# Designing a minibinder for a Halobacteriales phosphohydrolase

How can a small protein grip a surface where charged side chains crowd around a few greasy ones? This site on a metal-dependent phosphohydrolase from Halobacteriales mixes acids and bases with valine, leucine and aromatic rings, and any charge that a binder buries loses its water and needs a partner.

Target sequence: MGESGPETGFIDTYTGERFHPLDPEPATIRLEDIAQGLANTCRYSGQCRFFYSVGLHSLYVSEEVARDHGPLVQLYGLLHDASEAYLADVPGPVKNGFSDYQAAENRIQNAVWTAFDLSDPDETETTAVKEADVRLLHYEADTLIPTNDWTEAQDDVDYDLKVDSRSDIRERFVERGQSLLRDIEAA

Starting binder: GDDDDDDDEKNHRIMMRLAREYFVKYLKKVVRKANGDDSDGDDLTVVFNEDEKEIVRKMLLKFVSRMNYYKGTPFDDEDAEIMFKLVIEEMAQ

This is the structural model for those sequences.
């Protein structure tokens, strides 16, 4: 089987996979690569008070979902921004003007679901993850953005956003992902 | 897309609802603070006059603009107007 795509259309991942962002193959997707990329990617384009990674955010979305949902939805929460491990965290105003970029994100996300033998989340599952993500946004904006004047934190969100060790975040991400995958298989 | 079964359409409807719900919560806190009220209850009823509605509209536009900036959820002028009308109705009961 030949390679799909051009010789110059790939990146080398942390574990040594040749990953094509515009033609992603599920077989090249590794939980450790996702965790590494997300742990090293700062949210808010780095404009926040201190480094706050997509990896840590994703851990907290998974934990927030865990209040009312089981391992499958928790894993959807953990992996909801997985495409950013490969494409970075691009602000909405920029990517909304680039439909091909959004399509690339969607293709990567679909490949991530396939890599872990998951179907696309249904409406209930999607709503749970998005609600957790939005609740965290208001807490994060209130905590991390010095000039915040548009929102306030909601009750019952109190995660520690200042975690300095990126390797600790990566290890926590991998451990949680592996644990959730085991729990889904056992069910 | 125009397909009602499209995942993008579903995601947009969810984000519209969440943005409105969180904006109403925020607006209630702002109004309570302006009135010197420290309570957190949801039983606030306000009928805004036209000058106050304009202030609320500007607040909503800022709120949805920041939601788009941070979450990549584009809200066009029609979305914002629908959301504004629902916010005014909800605040009045």
């Amino acid at each position: 089987m030949g390679e799909s795509g051009p010789e110059t259309g790939f990146i080398d991942t942390y574990t040594g996979e040749r990953f094509h962002p515009l033609d992603p193959e599920p077989a090249t997707i590794r939980l450790e690569d996702i965790a590494q990329g997300l742990a090293n990617t700062c949210r808010y384009s780095g404009q926040c008070r201190f480094f706050y990674s997509v990896g840590l955010h994703s851990l907290y979305v998974s934990e927030e979902v865990a209040r009312d949902h089981g391992p499958l939805v928790q894993l959807y929460g953990l992996l909801h921004d997985a495409s950013e491990a490969y494409l970075a965290d691009v602000p909405g105003p920029v990517k909304n003007g680039f439909s091909d970029y959004q399509a690339a994100e969607n293709r990567i996300q679909n490949a991530v679901w396939t890599a872990f033998d998951l179907s696309d989340p249904d409406e209930t599952e999607t709503t749970a993850v998005k609600e957790a993500d939005v609740r965290l946004l208001h807490y994060e904006a209130d905590t991390l953005i010095p000039t915040n004047d548009w929102t306030e934190a909601q009750d019952d969100v109190d995660y520690d956003l200042k975690v300095d060790s990126r390797s600790d975040i990566r290890e926590r991400f991998v451990e949680r992902g592996q644990s959730l995958l085991r729990d889904i298989e056992a069910a | 897309g125009d397909d009602d079964d499209d995942d993008d359409e579903k995601n947009h409807r969810i984000m519209m609802r969440l943005a409105r719900e969180y904006f109403v919560k925020y607006l209630k806190k702002v109004v309570r603070k302006a009135n010197g009220d420290d309570s957190d209850g949801d039983d606030l009823t306000v009928v805004f006059n036209e000058d106050e509605k304009e202030i609320v509209r500007k607040m909503l536009l800022k709120f949805v603009s920041r939601m788009n900036y941070y979450k990549g959820t584009p809200f066009d002028d029609e979305d914002a107007e629908i959301m504004f009308k629902l916010v005014i109705e909800e605040m009045a009961q």

The binder meets the site mainly through two helices. All structures and outcomes here are computed, by comparing predicted complexes, and none is measured. Each trial alters the parent sequence, meaning the best design so far.

## Trial 1

Q: In the binder's first helix, Asn11 touches the target's Lys130, and Leu18 touches its Lys130, Glu131 and Val134. What follows from Asn11 to Leu with Leu18 to Tyr?

A: The variant is expected to be a much weaker binder and is dropped. No reliable complex emerges. Tyrosine may be too bulky at 18, but the substitutions cannot be judged separately.

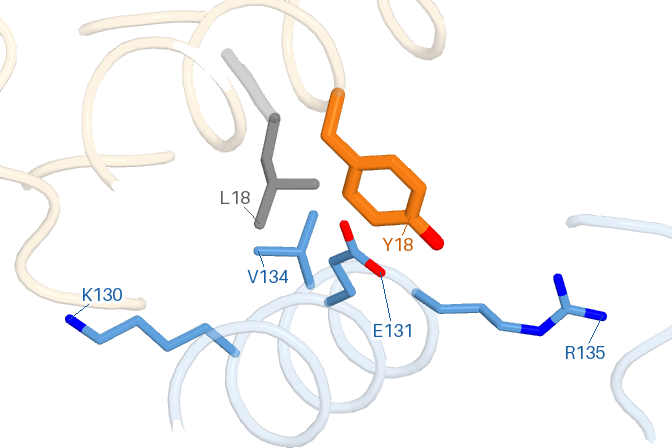
Leu18 to Tyr near the target's Lys130, Glu131, Val134 and Arg135, with the old side chain gray, the new one orange and target residues blue. In every panel, a dashed line is a polar contact in that particular model; the text goes by what most predictions agree on, which may be fewer bonds.

## Trial 2

Q: The binder's Tyr22 lies against the target's Val134, Arg135, His138 and Gln154, while Arg66, in the second helix, rests on the target's Trp150. How do Tyr22 to His and Arg66 to Trp fare together?

A: Far weaker binding is predicted, so the parent sequence stays. The binder finds no dependable placement. A smaller ring at 22 might lose packing, or a large one at 66 might crowd Trp150.

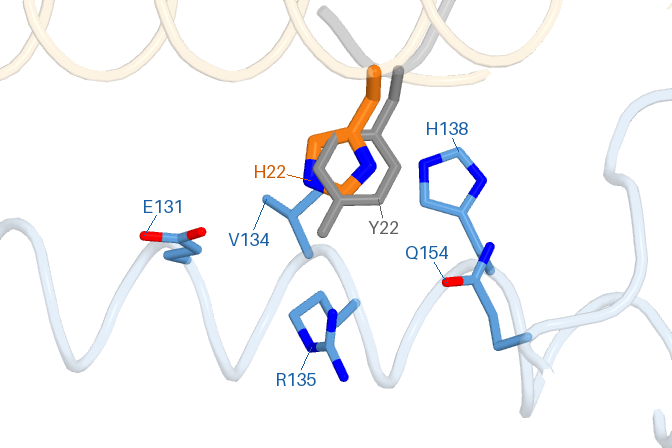
Tyr22 to His amid the target's Glu131, Val134, Arg135, His138 and Gln154.

## Trial 3

Q: What does Arg66 to Lys alone do, where the binder's arginine meets the target's Trp150?

A: Expected binding is about the same, and arginine is retained. Lysine also rests on Trp150, suggesting that arginine's guanidinium group offers nothing special here.

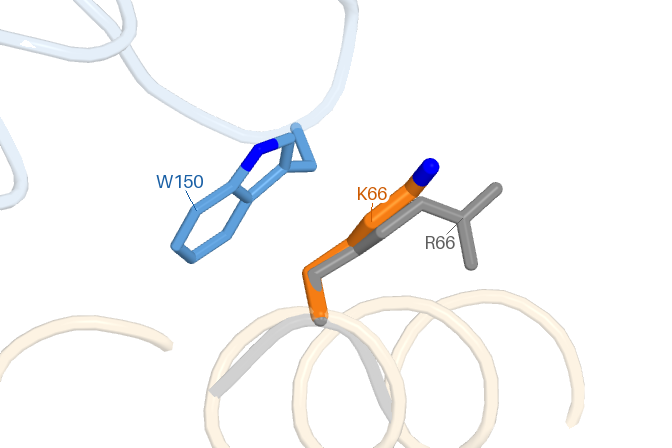
Arg66 to Lys beside the target's Trp150.

## Trial 4

Q: The binder's Lys10, in the first helix, touches the target's Glu123, and its loop residue Pro74 touches the target's Asn96. What comes of Lys10 to Met with Pro74 to Lys?

A: This design is expected to be a stronger binder and becomes the parent sequence. Met10 packs against the target's Glu123 and Thr126, while Lys74 keeps Asn96 and hydrogen-bonds to the target's Gln102. The binder's Thr73 backbone replaces Asn68 in bonding to Asn96, and its Met67 leaves the target's Trp150. Either substitution, or both, could supply the gain.

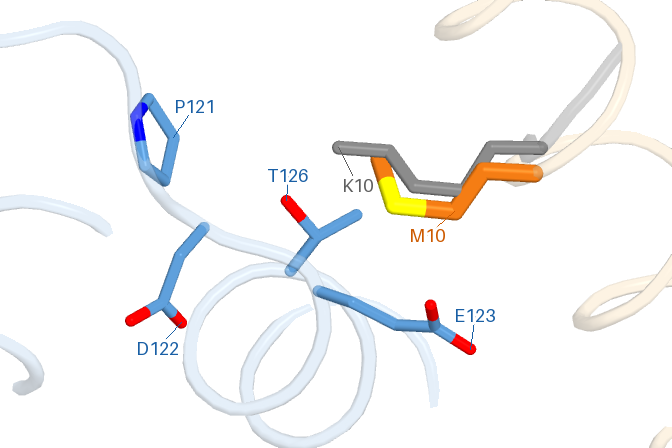
Lys10 to Met near the target's Pro121, Asp122, Glu123 and Thr126.

## Trial 5

Q: The binder's Ile14 sits on the target's Thr126, Thr127 and Lys130, and Leu18 on its Lys130 and Glu131. What happens with Ile14 to Tyr and Leu18 to Arg?

A: The prediction is a much weaker binder, with no trustworthy arrangement, and the pair is discarded. This helix face may lack room for larger side chains, although neither substitution is tested alone.

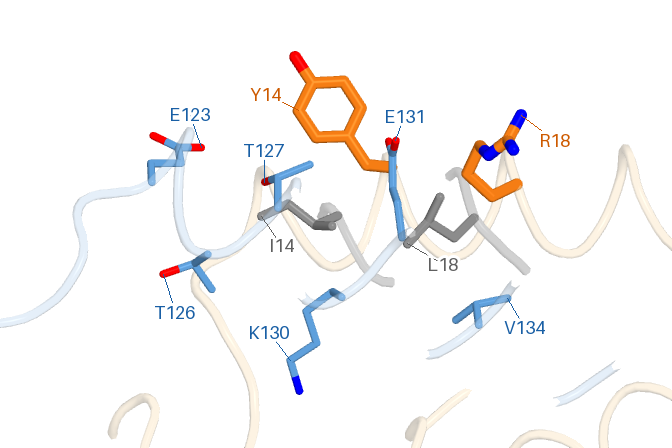
Ile14 to Tyr and Leu18 to Arg along the target's Glu123, Thr126, Thr127, Lys130, Glu131 and Val134.

## Trial 6

Q: Asp2, in the binder's opening loop, has no lasting target contact, while Met15 packs against the target's Lys130 and Val134. What is the effect of Asp2 to Asn with Met15 to Ser?

A: A weaker binder is expected, and neither substitution is kept. Asn2 only grazes the target's Asn110 and Asp120, and Ser15 just reaches Lys130. Losing methionine's nonpolar bulk is the likelier cause.

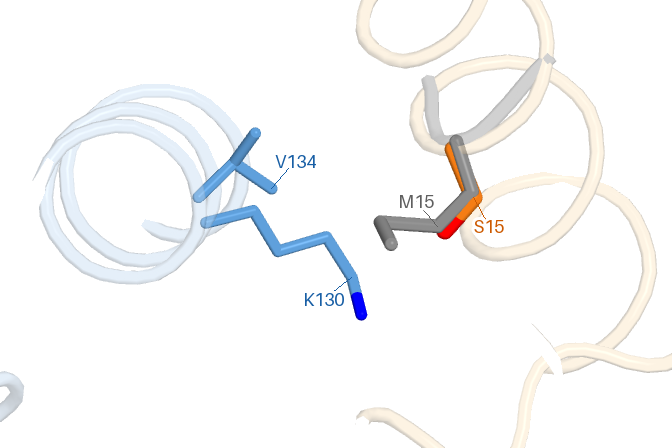
Met15 to Ser near the target's Lys130 and Val134.

## Trial 7

Q: The binder's Arg66 rests on the target's Trp150. Its Lys71, also in the second helix, touches the target's Leu137 and forms a salt bridge with Asp133, close to the like-charged Arg43. How do Arg66 to Ala and Lys71 to Met perform?

A: Together they give what is expected to be a stronger binder, and both carry forward. Ala66 still touches Trp150, Met71 packs against Asp133 and Leu137, and the binder's Lys33 regains a salt bridge to the target's Glu152. Removing repulsion from Arg43 may outweigh the lost Asp133 bridge, though alanine could also contribute.

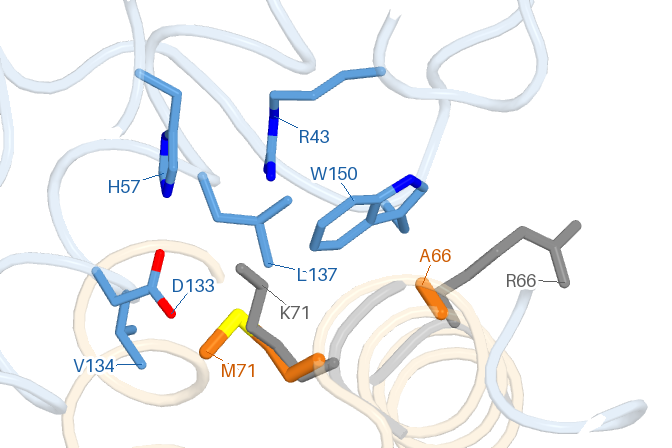
Lys71 to Met and Arg66 to Ala among the target's Arg43, His57, Asp133, Val134, Leu137 and Trp150.

## Trial 8

Q: Glu21, in the binder's first helix, makes no consistent contact with the target. Does Glu21 to Lys matter?

A: Stronger binding is predicted, and Lys21 joins the parent sequence. It forms a salt bridge with the target's Glu131, so reversing the charge probably turns an idle position into an attractive one.

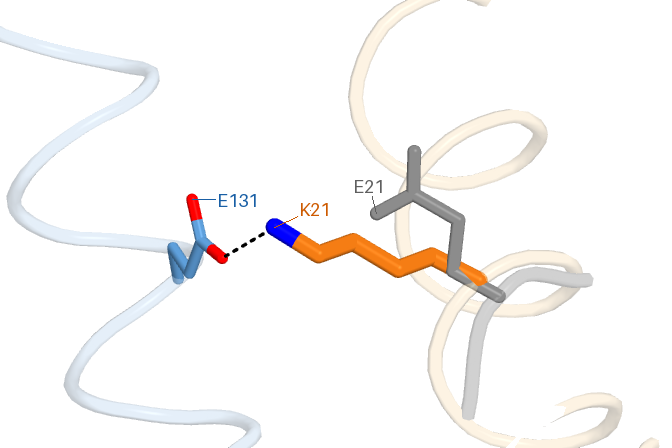
Glu21 to Lys beside the target's Glu131.

## Trial 9

Q: The binder's Met10 lies across the target's Glu123 and Thr126. What does Met10 to His bring?

A: The result is expected to be a weaker binder, so methionine stays. Histidine only brushes Glu123 and no longer reaches Thr126. A rigid ring seemingly cannot follow this surface as a flexible chain does.

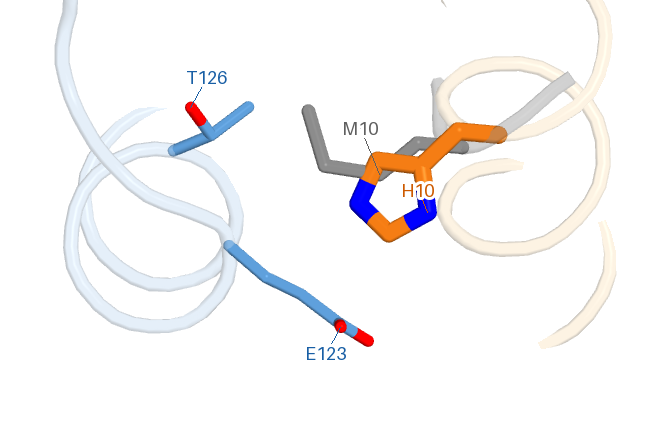
Met10 to His near the target's Glu123 and Thr126.

## Trial 10

Q: Tyr26, in the binder's first helix, covers the target's Trp150, Thr151 and Glu152. What follows from Tyr26 to Ala?

A: Predicted binding weakens, and tyrosine is retained. Alanine makes only glancing contacts and loses Trp150. The binder's Met59 now touches that tryptophan while its Tyr70 leaves it, a rearrangement that apparently cannot replace the ring's broad surface.

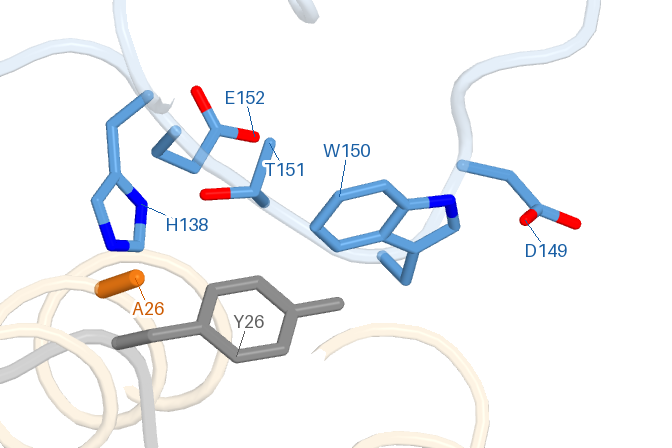
Tyr26 to Ala near the target's His138, Asp149, Trp150, Thr151 and Glu152.

## Trial 11

Q: The binder's Tyr22 now hydrogen-bonds to the target's Glu131, besides packing against Val134, Arg135, His138 and Gln154. How does Tyr22 to Met compare?

A: It is expected to be a weaker binder and is set aside. Methionine keeps Val134, His138 and Gln154 but loses Glu131 and Arg135, and the binder's Lys21 salt bridge disappears too. Nonpolar bulk alone appears insufficient here.

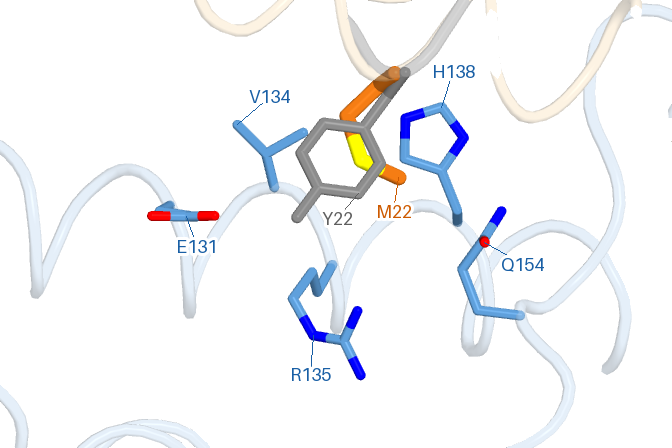
Tyr22 to Met amid the target's Glu131, Val134, Arg135, His138 and Gln154.

## Trial 12

Q: Tyr70, in the binder's second helix, nestles against the target's Tyr44, Leu137 and Trp150. What does Tyr70 to Val do?

A: The expectation is a weaker binder, leaving the parent sequence unchanged. Valine touches the target's Arg43 and Tyr44 but misses Leu137 and Trp150. The binder's Ala66 and Met67 pick up Leu137, while some first-helix contacts slip. Valine is probably too short to span this hydrophobic patch.

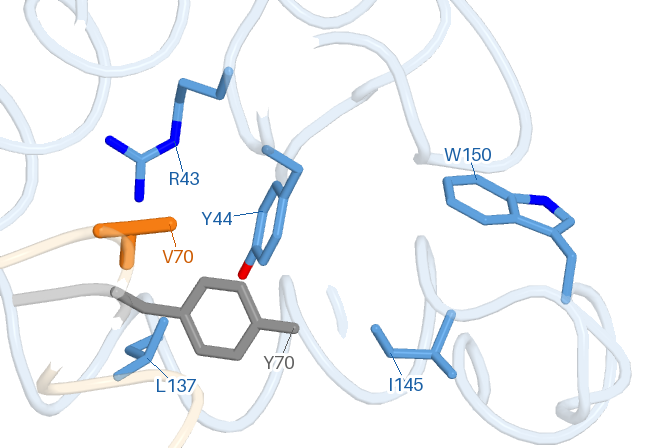
Tyr70 to Val among the target's Arg43, Tyr44, Leu137, Ile145 and Trp150.

## Trial 13

Q: The binder's Tyr22 bonds to the target's Glu131 and packs around Val134 and His138, while Lys74 touches the target's Asn96 and bonds to Gln102. What results from Tyr22 to Arg with Lys74 to Asn?

A: Binding is predicted to be far weaker, and both are rejected. Arg22 gains hydrogen bonds to the target's Gln154 and a salt bridge to Asp155, but sits near the positive Arg135. The binder's Lys21 and Lys29 lose their bridges to Glu131 and Asp155, and Asn74 loses Gln102. Repulsion and these losses plausibly outweigh the new bonds.

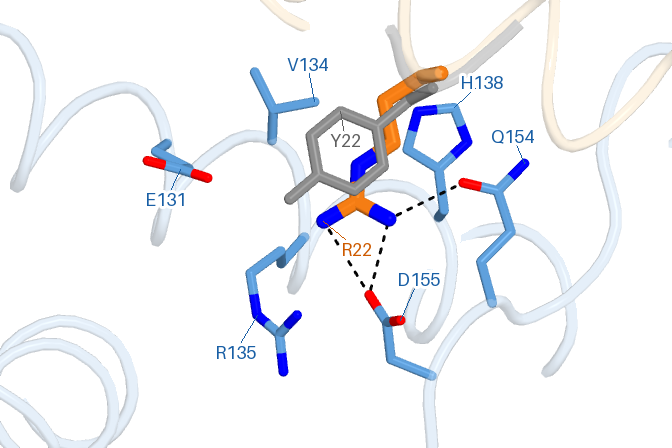
Tyr22 to Arg amid the target's Glu131, Val134, Arg135, His138, Gln154 and Asp155.

## Trial 14

Q: Gly1, at the binder's tip, has no regular contact with the target. What is the effect of Gly1 to Ser?

A: Predicted binding hardly changes, and glycine stays. Serine likewise has no steady partner. A bond appears between the binder's Gly72 backbone and the target's Asn96, without evident benefit.

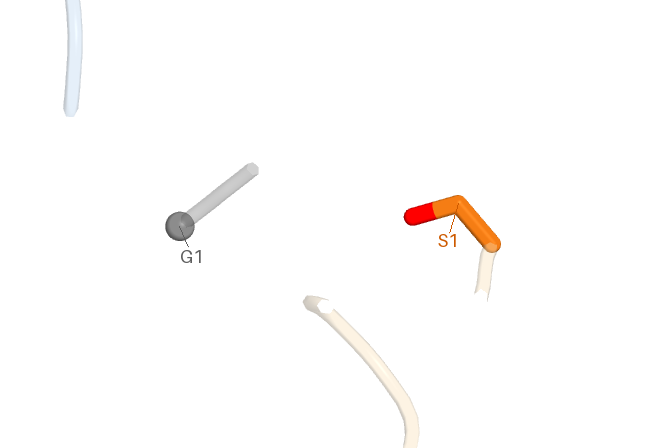
Gly1 to Ser, with the old binder laid onto the new pose and no target residue close enough to draw.

## Trial 15

Q: Phe63, in the binder's second helix, packs against the target's His138 and Trp150. What comes of Phe63 to Tyr?

A: This variant is expected to be a stronger binder and becomes the parent sequence. The ring keeps both contacts and adds a hydrogen bond to His138, presumably through its hydroxyl. The binder's Lys25 also no longer sits near the target's like-charged Arg135, which may help.

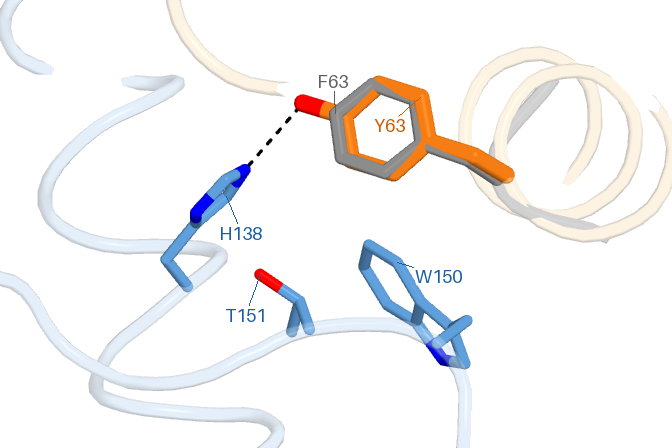
Phe63 to Tyr near the target's His138, Trp150 and Thr151.

## Trial 16

Q: The binder's Arg13 forms a salt bridge with the target's Glu123, and Met71 packs against the target's Asp133 and Leu137. How do Arg13 to His and Met71 to Asn fare?

A: A weaker binder is predicted, so neither is adopted. His13 has no stable contact, and the short, polar Asn71 only skims the target's Asp133, Val134 and Leu137. Either the lost bridge or the lost packing could be responsible.

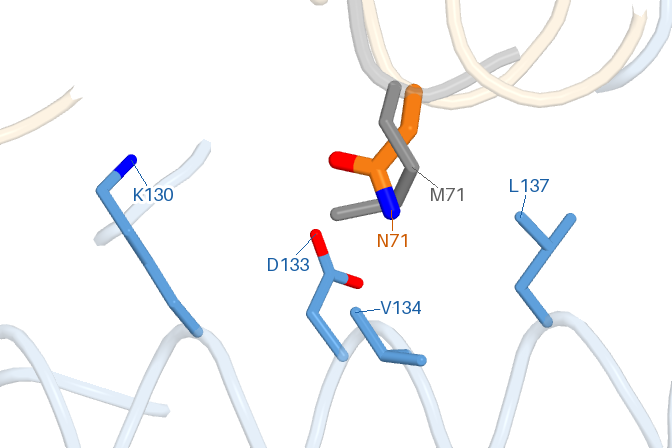
Met71 to Asn near the target's Lys130, Asp133, Val134 and Leu137.

## Trial 17

Q: The binder's Tyr22 spans the target's Glu131, Val134, Arg135, His138 and Gln154, and Tyr26 covers its Trp150, Thr151 and Glu152. What happens with Tyr22 to Thr and Tyr26 to Thr?

A: The design is expected to be a much weaker binder and is dropped. Thr22 keeps only Val134 and His138, Thr26 loses Trp150, and the binder's Lys21 salt bridge breaks. Threonine probably lacks the reach of either ring, consistent with trials 10 and 11.

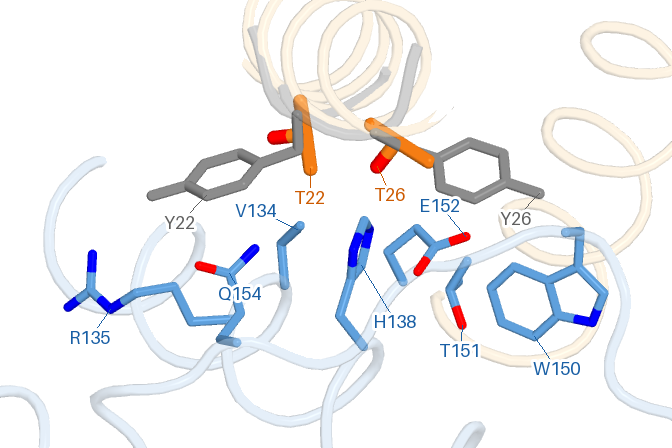
Tyr22 to Thr and Tyr26 to Thr near the target's Val134, Arg135, His138, Trp150, Thr151, Glu152 and Gln154.

## What this target wants from a binder

The best design comes from trial 15 and carries Lys10 to Met, Glu21 to Lys, Phe63 to Tyr, Arg66 to Ala, Lys71 to Met and Pro74 to Lys. Its interface is confidently modelled, and it is expected to be a far stronger binder than the starting design.

Final binder: GDDDDDDDEMNHRIMMRLARKYFVKYLKKVVRKANGDDSDGDDLTVVFNEDEKEIVRKMLLKYVSAMNYYMGTKFDDEDAEIMFKLVIEEMAQ

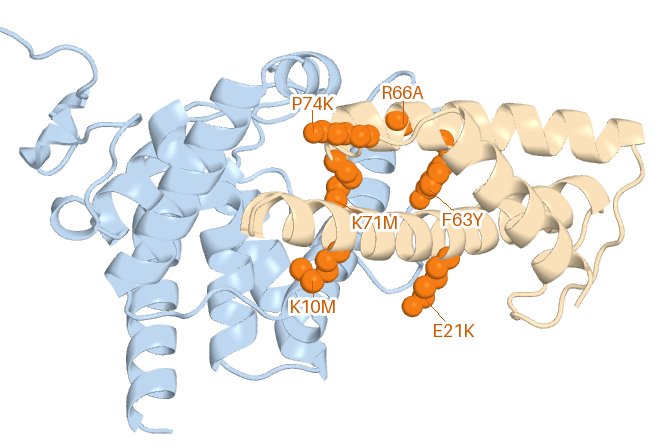
The final complex, with the target pale blue, the binder pale orange and side chains that differ from the start as orange spheres.

The predictions favor tyrosines at binder positions 22, 26, 63 and 70, covering the target's Val134, Leu137, His138 and Trp150, with Tyr22 and Tyr63 hydrogen-bonding to Glu131 and His138. They also favor flexible methionine at 10 and a lysine at 21 to pair with the target's Glu131.

Evidence from paired substitutions is less certain. It supports aliphatic side chains at binder positions 14, 15 and 18 along the target's Lys130, methionine at 71 against its Leu137, and arginine at 13 and lysine at 74 to reach its Glu123 and Gln102. Binder position 66 appears to need no more than alanine.

The modelled outcomes argue against shrinking the tyrosines and, more tentatively, against enlarging binder positions 14 and 18 or placing positive charge beside the target's Arg43 or Arg135.